# Shaping a nanobody against 5-hydroxyisourate hydrolase

The target is 5-hydroxyisourate hydrolase from Deinococcus radiodurans.

Target sequence: MSGHPGLTTHVLDTARGKPAAGVRVQLCRVTGDTRTPVTEAVTNSDGRTDAPLIERGSLKQGTYELTFHVADYFKGFVAAADPPFLDVVTLRFTVGDTSGHYHVPLVMTPWSYSTYRGS

Starting nanobody, numbered sequentially along the chain: EVQLVESGGGLVQPGGSLTLSCAASGFTIENHYMAWYRQAPGKKRELVAGILGGHRTHYMDSVKGRFTISRDNAKNSVYLQMNSLRAEDTAVYYCAAIYSRDGDDAFYWGQGTLVTVSS

Here is the predicted structure of the unmutated complex.
């Protein structure tokens, strides 16, 4: 159901101007000091996950961390530093309105990243 | 339809300056990732500079301190000021954007403008 997911991501490699295929992504729910795993995925050829990270019916209010294994993706890229500057990138965000779609993309190079809330 | 149109390329001597312009249509550039890429003959396309928002910029190492990316939201345009040009800067320069429509993030590209730096 493409128009009705709860939580999704999309990884874009701005160093090379393409979707980032093969990025390992981990989603956790955060309660106090505890991080409870929700899902793991590896991005496909379009830089997306094959299924939403959370289906709409399973989206709960709370604090989440979405972790992207950036250094592993850029391993062997000529412009990447050794040791890598960015190792993993973790985005911490909140879900308040569970009726909506939370799209949390990552736009990245070996040395910079950005996120925004998409639709 | 999303369009990006570059201009300002040309022939310049080493040490010279050029300003590239990129006029966008079909979306407002405010709050979107905008970037300049370049491709020299026989080389892969590479990121030169990117900008998100008014002040979040990044540059490839070899142009840092010489090139400046900026934008003018009122003109819906992005610029690349290139100073202290070197022969190695010779390339076709492409304007690029990451734009989301209906939850579908994608790269959009201009057709390019040629910059030749030669003595």
């Amino acid at each position: 159901m493409s128009g009705h997911p709860g939580l999704t991501t999309h990884v874009l490699d701005t160093a090379r101007g393409k979707p980032a295929a093969g990025v390992r992504v981990q989603l956790c729910r955060v309660t106090g000091d505890t991080r409870t795993p929700v899902t793991e995925a590896v991005t496909n050829s379009d830089g997306r996950t094959d299924a939403p990270l959370i289906e709409r019916g399973s989206l709960k209010q709370g604090t989440y961390e979405l972790t992207f294994h950036v250094a592993d993706y850029f391993k062997g890229f000529v412009a990447a530093a050794d040791p890598p500057f960015l190792d993993v990138v973790t985005l911490r965000f909140t879900v308040g309105d569970t009726s909506g779609h939370y799209h949390v993309p990552l736009v990245m190079t070996p040395w910079s990243y950005s996120t925004y809330r998409g639709s | 339809e999303v369009q990006l149109v570059e201009s300002g390329g040309g022939l310049v001597q080493p040490g010279g300056s050029l300003t590239l312009s990129c006029a966008a249509s079909g979306f407002t550039i405010e709050n979107h990732y905008m970037a300049w890429y370049r491709q020299a003959p026989g080389k892969k396309r590479e990121l030169v500079a990117g900008i998100l928002g008014g002040h979040r910029t990044h540059y490839m190492d070899s142009v840092k301190g010489r090139f400046t990316i900026s934008r003018d939201n009122a003109k819906n345009s992005v610029y690349l000021q290139m100073n202290s040009l070197r022969a190695e800067d010779t390339a076709v320069y492409y304007c690029a954007a990451i734009y989301s429509r209906d939850g579908d993030d994608a790269f959009y590209w201009g057709q390019g403008t040629l910059v030749t730096v030669s003595s």

Every structure and outcome here is a computed prediction, not a laboratory measurement.

## CDR2 and CDR3

Q: Step 1 makes Leu52→Tyr, Gly53→Arg and Gly103→Tyr in the binder. In CDR2, Leu52 touches target Ser114 and Gly53 has no steady partner; in CDR3, Gly103's backbone hydrogen-bonds to target Arg48. Does the binder attach better afterward?

A: Yes, it is predicted to attach far better, and this becomes the working design. Tyr52 keeps the old contact, Arg53 has none, and Tyr103 only grazes the target. The gain may come from a shifted pose that brings binder Ser100 against target His10.

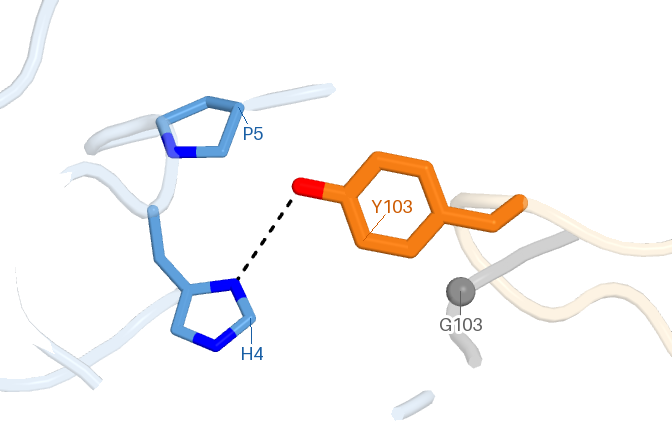
Gly103→Tyr near target His4 and Pro5, with the old binder overlaid on the new pose (old side chain gray, new orange, target blue). These views use one predicted model apiece and draw its polar contacts as dashes; some don't hold up in repeat predictions, and the text doesn't count them.

Q: Step 2 tries Ser100→His, Asp104→Trp and Ala106→Tyr in CDR3. The old residues contact target His10, Arg48 and Leu12, respectively. Keep, cut, or indifferent?

A: Indifferent; predicted binding is about flat, so the working design stands. His100 moves to target Tyr116, Trp104 lies against target His10 and Arg48, and Tyr106 has no steady partner. Gains and losses may cancel.

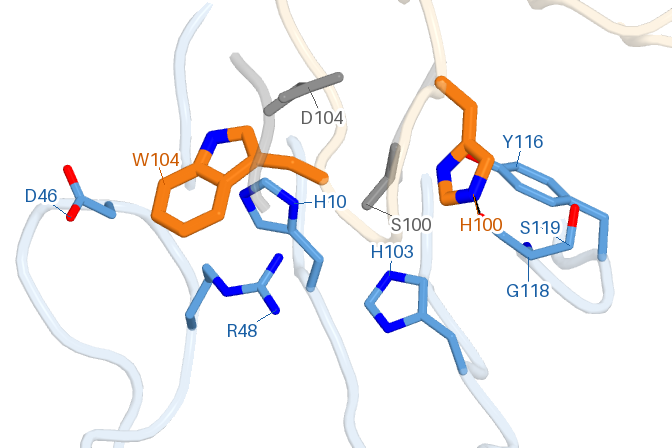
Ser100→His and Asp104→Trp with target His10, Arg48 and Tyr116.

## Around target Leu12 and Thr14

Q: Step 3 changes CDR1's Tyr33, which rests on target Thr14. Does Tyr33→Phe do anything to binding?

A: Yes, it weakens predicted binding and is dropped. Phe33 still touches target Thr14, but the pose shifts and binder Ser100 loses its hydrogen bond to target His10. The local contacts do not explain why the hydroxyl matters.

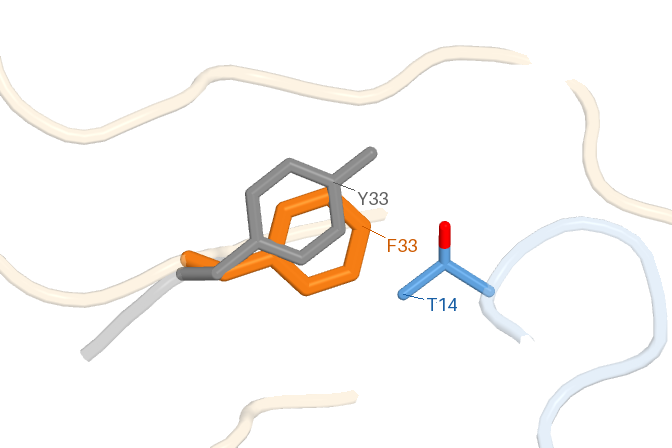
Tyr33→Phe beside target Thr14.

Q: Step 4 combines Ser100→Leu, Asp102→Gly and Phe107→Gln in CDR3. Ser100 hydrogen-bonds to target His10 and His103, Asp102 to target Thr8, and Phe107 covers target Leu12 and Gly17 through Pro19. Would binding get stronger?

A: No, it is predicted to weaken sharply, and the set is discarded. No reliable pose emerges. Lost hydrogen bonds or lost aromatic packing could be responsible.

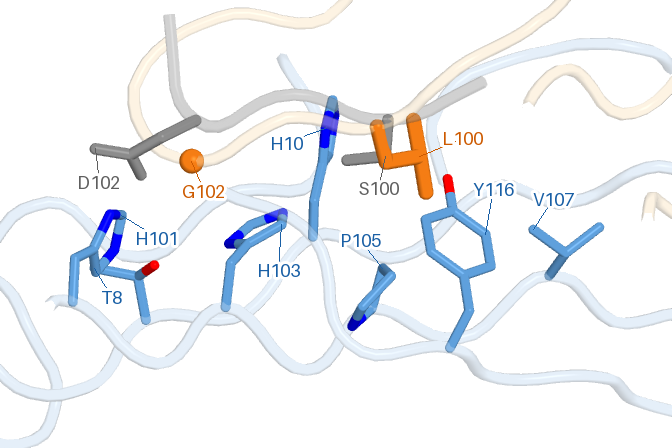
Ser100→Leu and Asp102→Gly with target Thr8, His10 and His103.

Q: Step 5 makes Phe107→Trp alone, changing the ring over target Leu12. Would this variant bind more weakly than the working design, or more strongly?

A: Much more weakly, by prediction, so Phe107 stays. The binder finds no dependable placement, suggesting that the larger ring does not fit this patch.

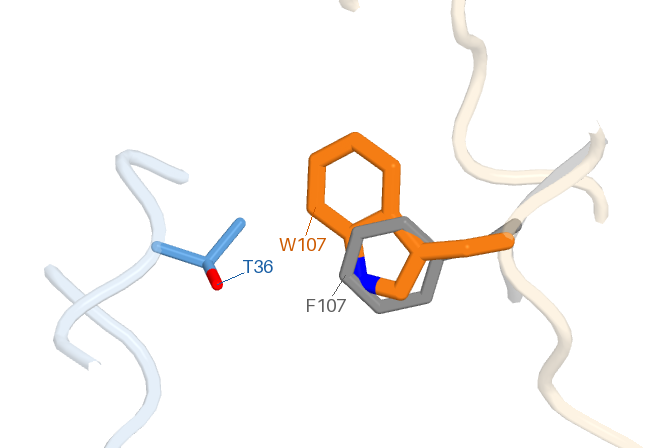
Phe107→Trp near target Thr36, with the old binder overlaid on the new pose.

## CDR3 at target His10 and Arg48

Q: Step 6 joins Tyr33→Phe with Asp105→Glu and Ala106→Lys. Tyr33 touches target Thr14, Asp105 currently has no steady partner, and Ala106 touches target Leu12. Does the binder attach better?

A: Yes, predicted attachment improves, and all three carry forward. In a shifted pose, Glu105 hydrogen-bonds to target His10, His103 and Tyr116 and lies against target Leu12 and Pro105. Phe33 keeps its contact; Lys106 makes none. Glutamate's extra reach is a plausible cause, though it is not tested alone.

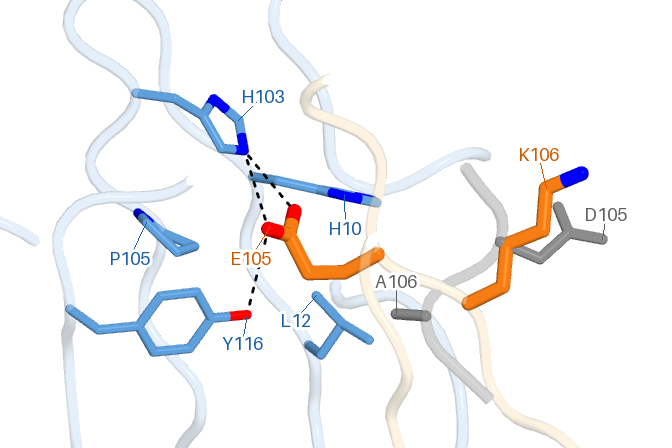
Asp105→Glu and Ala106→Lys with target His10, Leu12 and His103, the old binder overlaid on the new pose.

Q: Step 7 is Asp104→Arg, replacing a residue that forms a salt bridge with target Arg48. What is your call: keep, cut, or indifferent?

A: Keep; modelled binding improves. Arg104 lies against target Arg48 despite their like charges, and framework Leu47 gains a backbone hydrogen bond to target Ala15. Arginines can stack their flat ends, which may offset the repulsion.

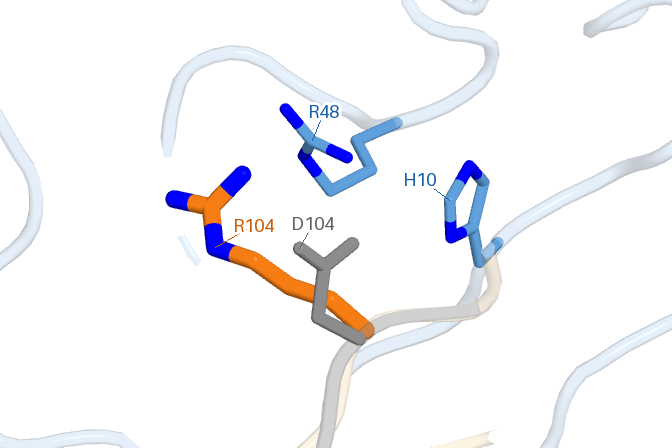
Asp104→Arg with target His10 and Arg48.

Q: Step 8 brings Tyr52→His, Ser100→Tyr and Arg104→Glu. The old residues contact target Ser114, Tyr116 and Arg48, respectively. Does this affect binding at all?

A: Yes, it greatly weakens predicted binding and is set aside. Glu104 restores the salt bridge, but His52 only brushes target Ser114, and Tyr100 trades a hydrogen bond for packing. Binder Tyr103's backbone bonds also rearrange. The salt bridge apparently cannot compensate.

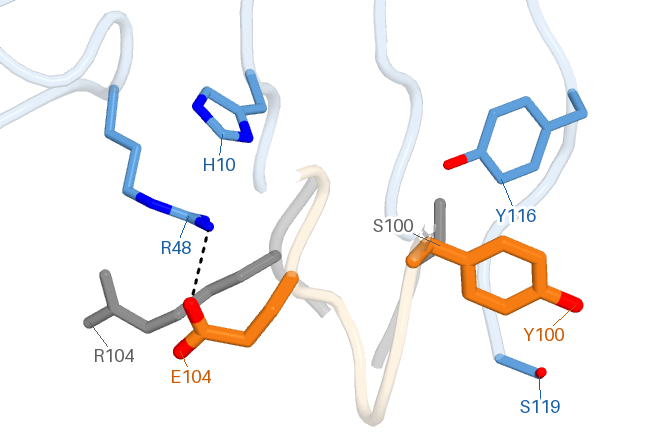
Arg104→Glu and Ser100→Tyr with target Arg48 and Tyr116.

Q: Step 9 makes Ser100→Ala, Tyr103→Asn and Glu105→Val. Ser100 bonds to target Tyr116, Tyr103 now rests against target His101, His103, Gly118 and Ser119, and Glu105 bonds to target His10, His103 and Tyr116. Would binding strengthen?

A: No, it is expected to weaken greatly, and the working design stands. No trustworthy pose results. Alanine and valine side chains cannot hydrogen-bond and asparagine lacks a ring, so several anchors probably go at once.

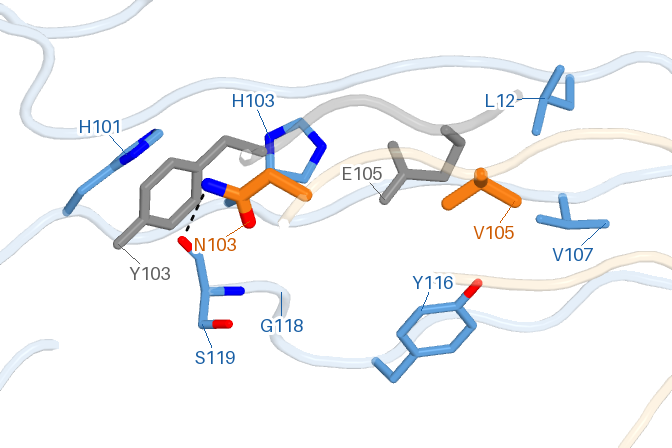
Glu105→Val and Tyr103→Asn with target Leu12, His101 and His103.

Q: Step 10 tries Phe33→Asn, Tyr103→Thr and Arg104→Glu. Phe33 touches target Thr14, Tyr103 the target's histidines and C-terminus, and Arg104 target Arg48. Weaker or stronger?

A: Weaker, the prediction says, so none is kept. Asn33 loses contact, Thr103 no longer reaches target His101 or Gly118, and Glu104 again pairs with target Arg48. Removing the rings may cost more than that pairing returns.

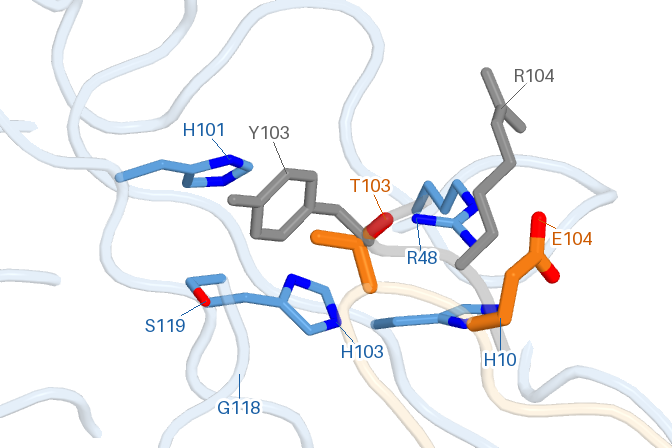
Tyr103→Thr and Arg104→Glu with target Arg48, His103 and Ser119.

## CDR2 and its neighboring loops

Q: Step 11 pairs His58→Glu with Arg104→Asn. His58, in CDR2, leans on target Trp111, and Arg104 on target Arg48. Does the binder attach better than before?

A: Yes, it is predicted to attach better, and both mutations stay. Glu58 hydrogen-bonds to target Thr109, Trp111 and Ser112, whose side chains offer donors suited to a carboxylate. Asn104 hydrogen-bonds to target Arg48 without charge repulsion. Either could supply the gain.

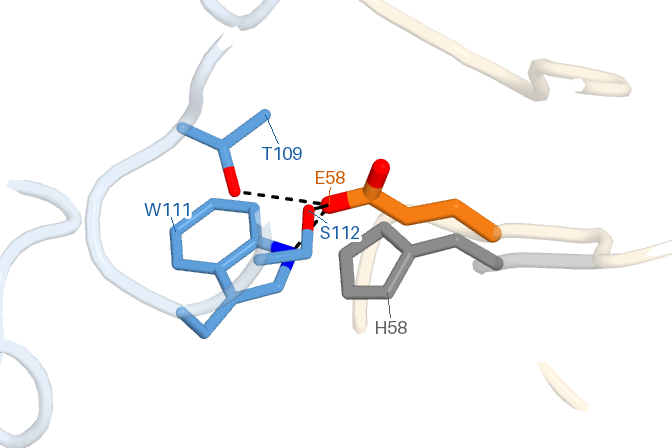
His58→Glu with target Thr109, Trp111 and Ser112.

Q: Step 12 makes Phe33→Leu, Arg56→Glu and Glu105→Gln. Phe33 touches target Thr14, Arg56 bonds to target Ser114, and Glu105 to target His10 and His103. Keep, cut, or indifferent?

A: Cut; predicted binding worsens sharply. Without a reliable pose, the lost ring, the reversed CDR2 charge and the neutralized glutamate all remain possible causes.

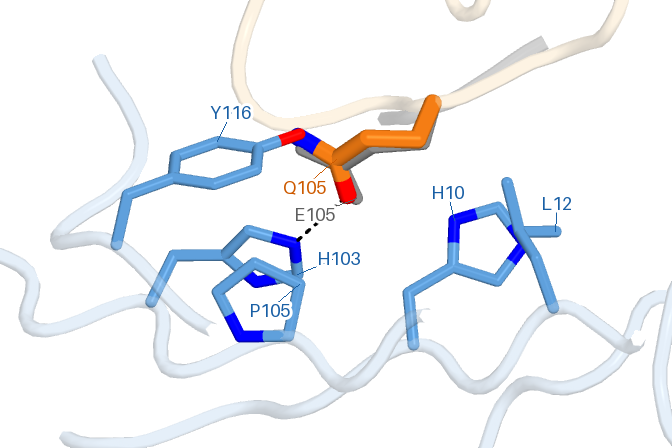
Glu105→Gln with target His10, Leu12 and His103.

Q: Step 13 introduces Glu30→Lys in CDR1 and His55→Asp in CDR2. Neither old residue steadily touches the target. Do these mutations do anything to binding?

A: Yes, they strengthen it in the prediction, and both are kept. Neither new residue makes steady contact, and binder Glu58 loses its bond to target Trp111. The contacts do not explain this gain.

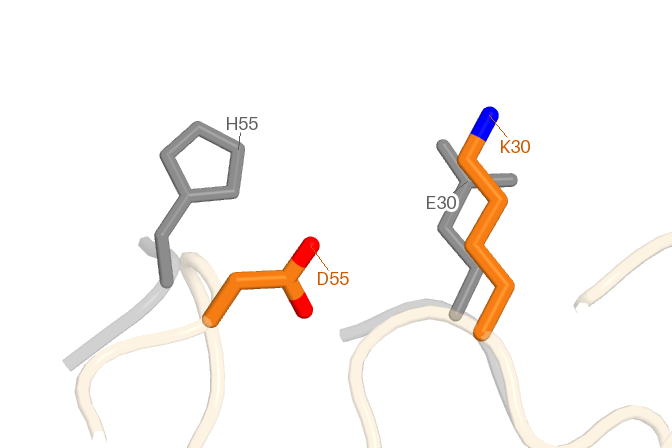
Glu30→Lys and His55→Asp, with no target residue close enough to draw.

Q: Step 14 combines Phe33→Asn, Arg56→Leu and Tyr103→Ser. The old residues contact target Thr14, Ser114 and the His101 patch, respectively. Would binding get stronger?

A: No, computed binding weakens greatly, and the set is dropped. Asn33 only skims the target, and Leu56 loses contact. Ser103 makes hydrogen bonds but packs only against target His103, suggesting that polar contacts do not make up for the losses.

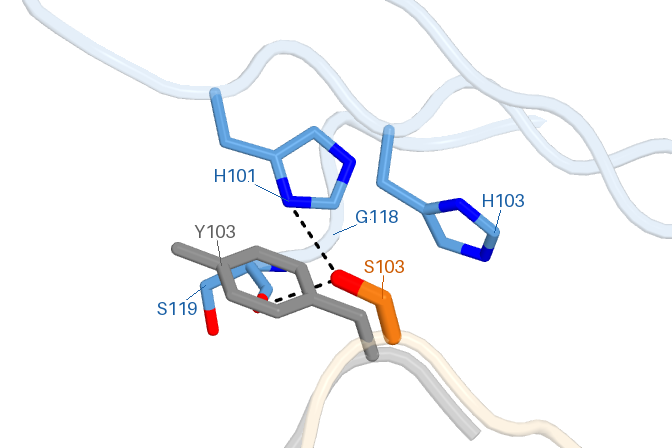
Tyr103→Ser with target His101, His103, Gly118 and Ser119.

Q: Step 15 tries Arg53→Ile, Glu58→Thr and Phe107→His. Arg53 now rests on target Tyr116, Glu58 bonds to target Thr109 and Ser112, and Phe107 covers target Leu12, Thr14, Gly17 and Lys18. Would binding be weaker or stronger?

A: Far weaker, by prediction, so the working design stands. No clear pose forms. A smaller, more polar ring at binder position 107 may pack poorly, though the other mutations could also contribute.

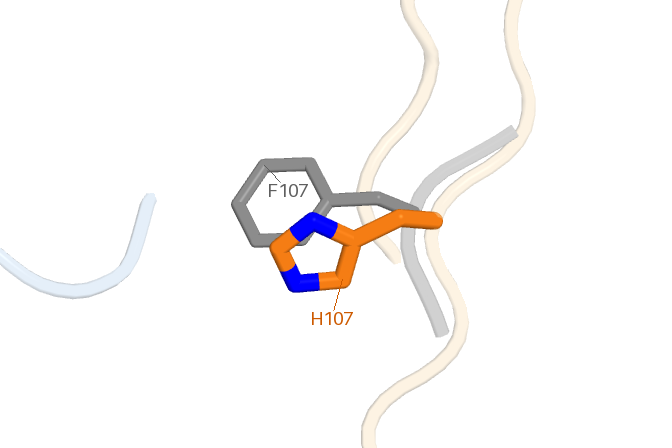
Phe107→His with the old binder overlaid on the new pose and no target residue close enough to draw.

## The interface as a whole

The best design comes from step 13, carries the mutations of steps 1, 6, 7, 11 and 13 (with Asn104 replacing Arg104), and is predicted to bind far better than the start.

Final sequence: EVQLVESGGGLVQPGGSLTLSCAASGFTIKNHFMAWYRQAPGKKRELVAGIYRGDRTEYMDSVKGRFTISRDNAKNSVYLQMNSLRAEDTAVYYCAAIYSRDYNEKFYWGQGTLVTVSS

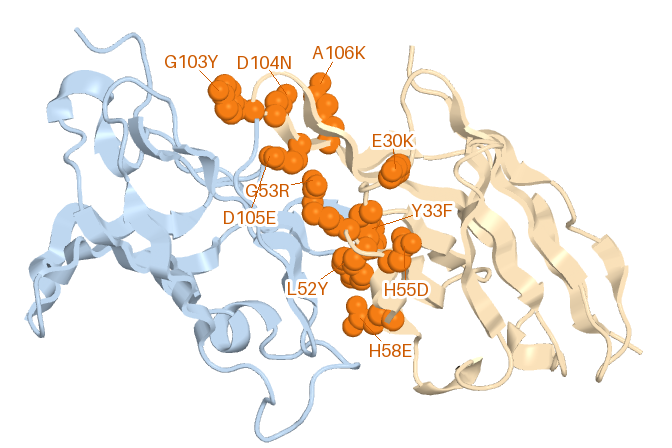
The final complex, with the target pale blue, the binder pale orange and side chains that differ from the start as orange spheres.

The predictions favor a CDR3 with Phe107 over target Leu12, Glu105 reaching target His10 and His103, and Tyr103 against the target's histidines and C-terminus. At binder position 104, neutral, polar asparagine suits target Arg48; a salt bridge appears unnecessary.

Elsewhere, they favor aromatic rings at binder positions 33 and 52 beside target Thr14, Arg56 bonding to target Ser114, and Glu58 accepting hydrogen bonds from target Thr109 and Ser112. Unchanged framework residues, including Tyr37 and Leu47, hold the target's Thr14 to Gly17 stretch.

They disfavor enlarging binder Phe107 to tryptophan. Less certainly, because these mutations come in groups, they also disfavor a polar residue at binder position 107, non-aromatic replacements at 33 or 103, glutamate at 104, and loss of the charge at 105.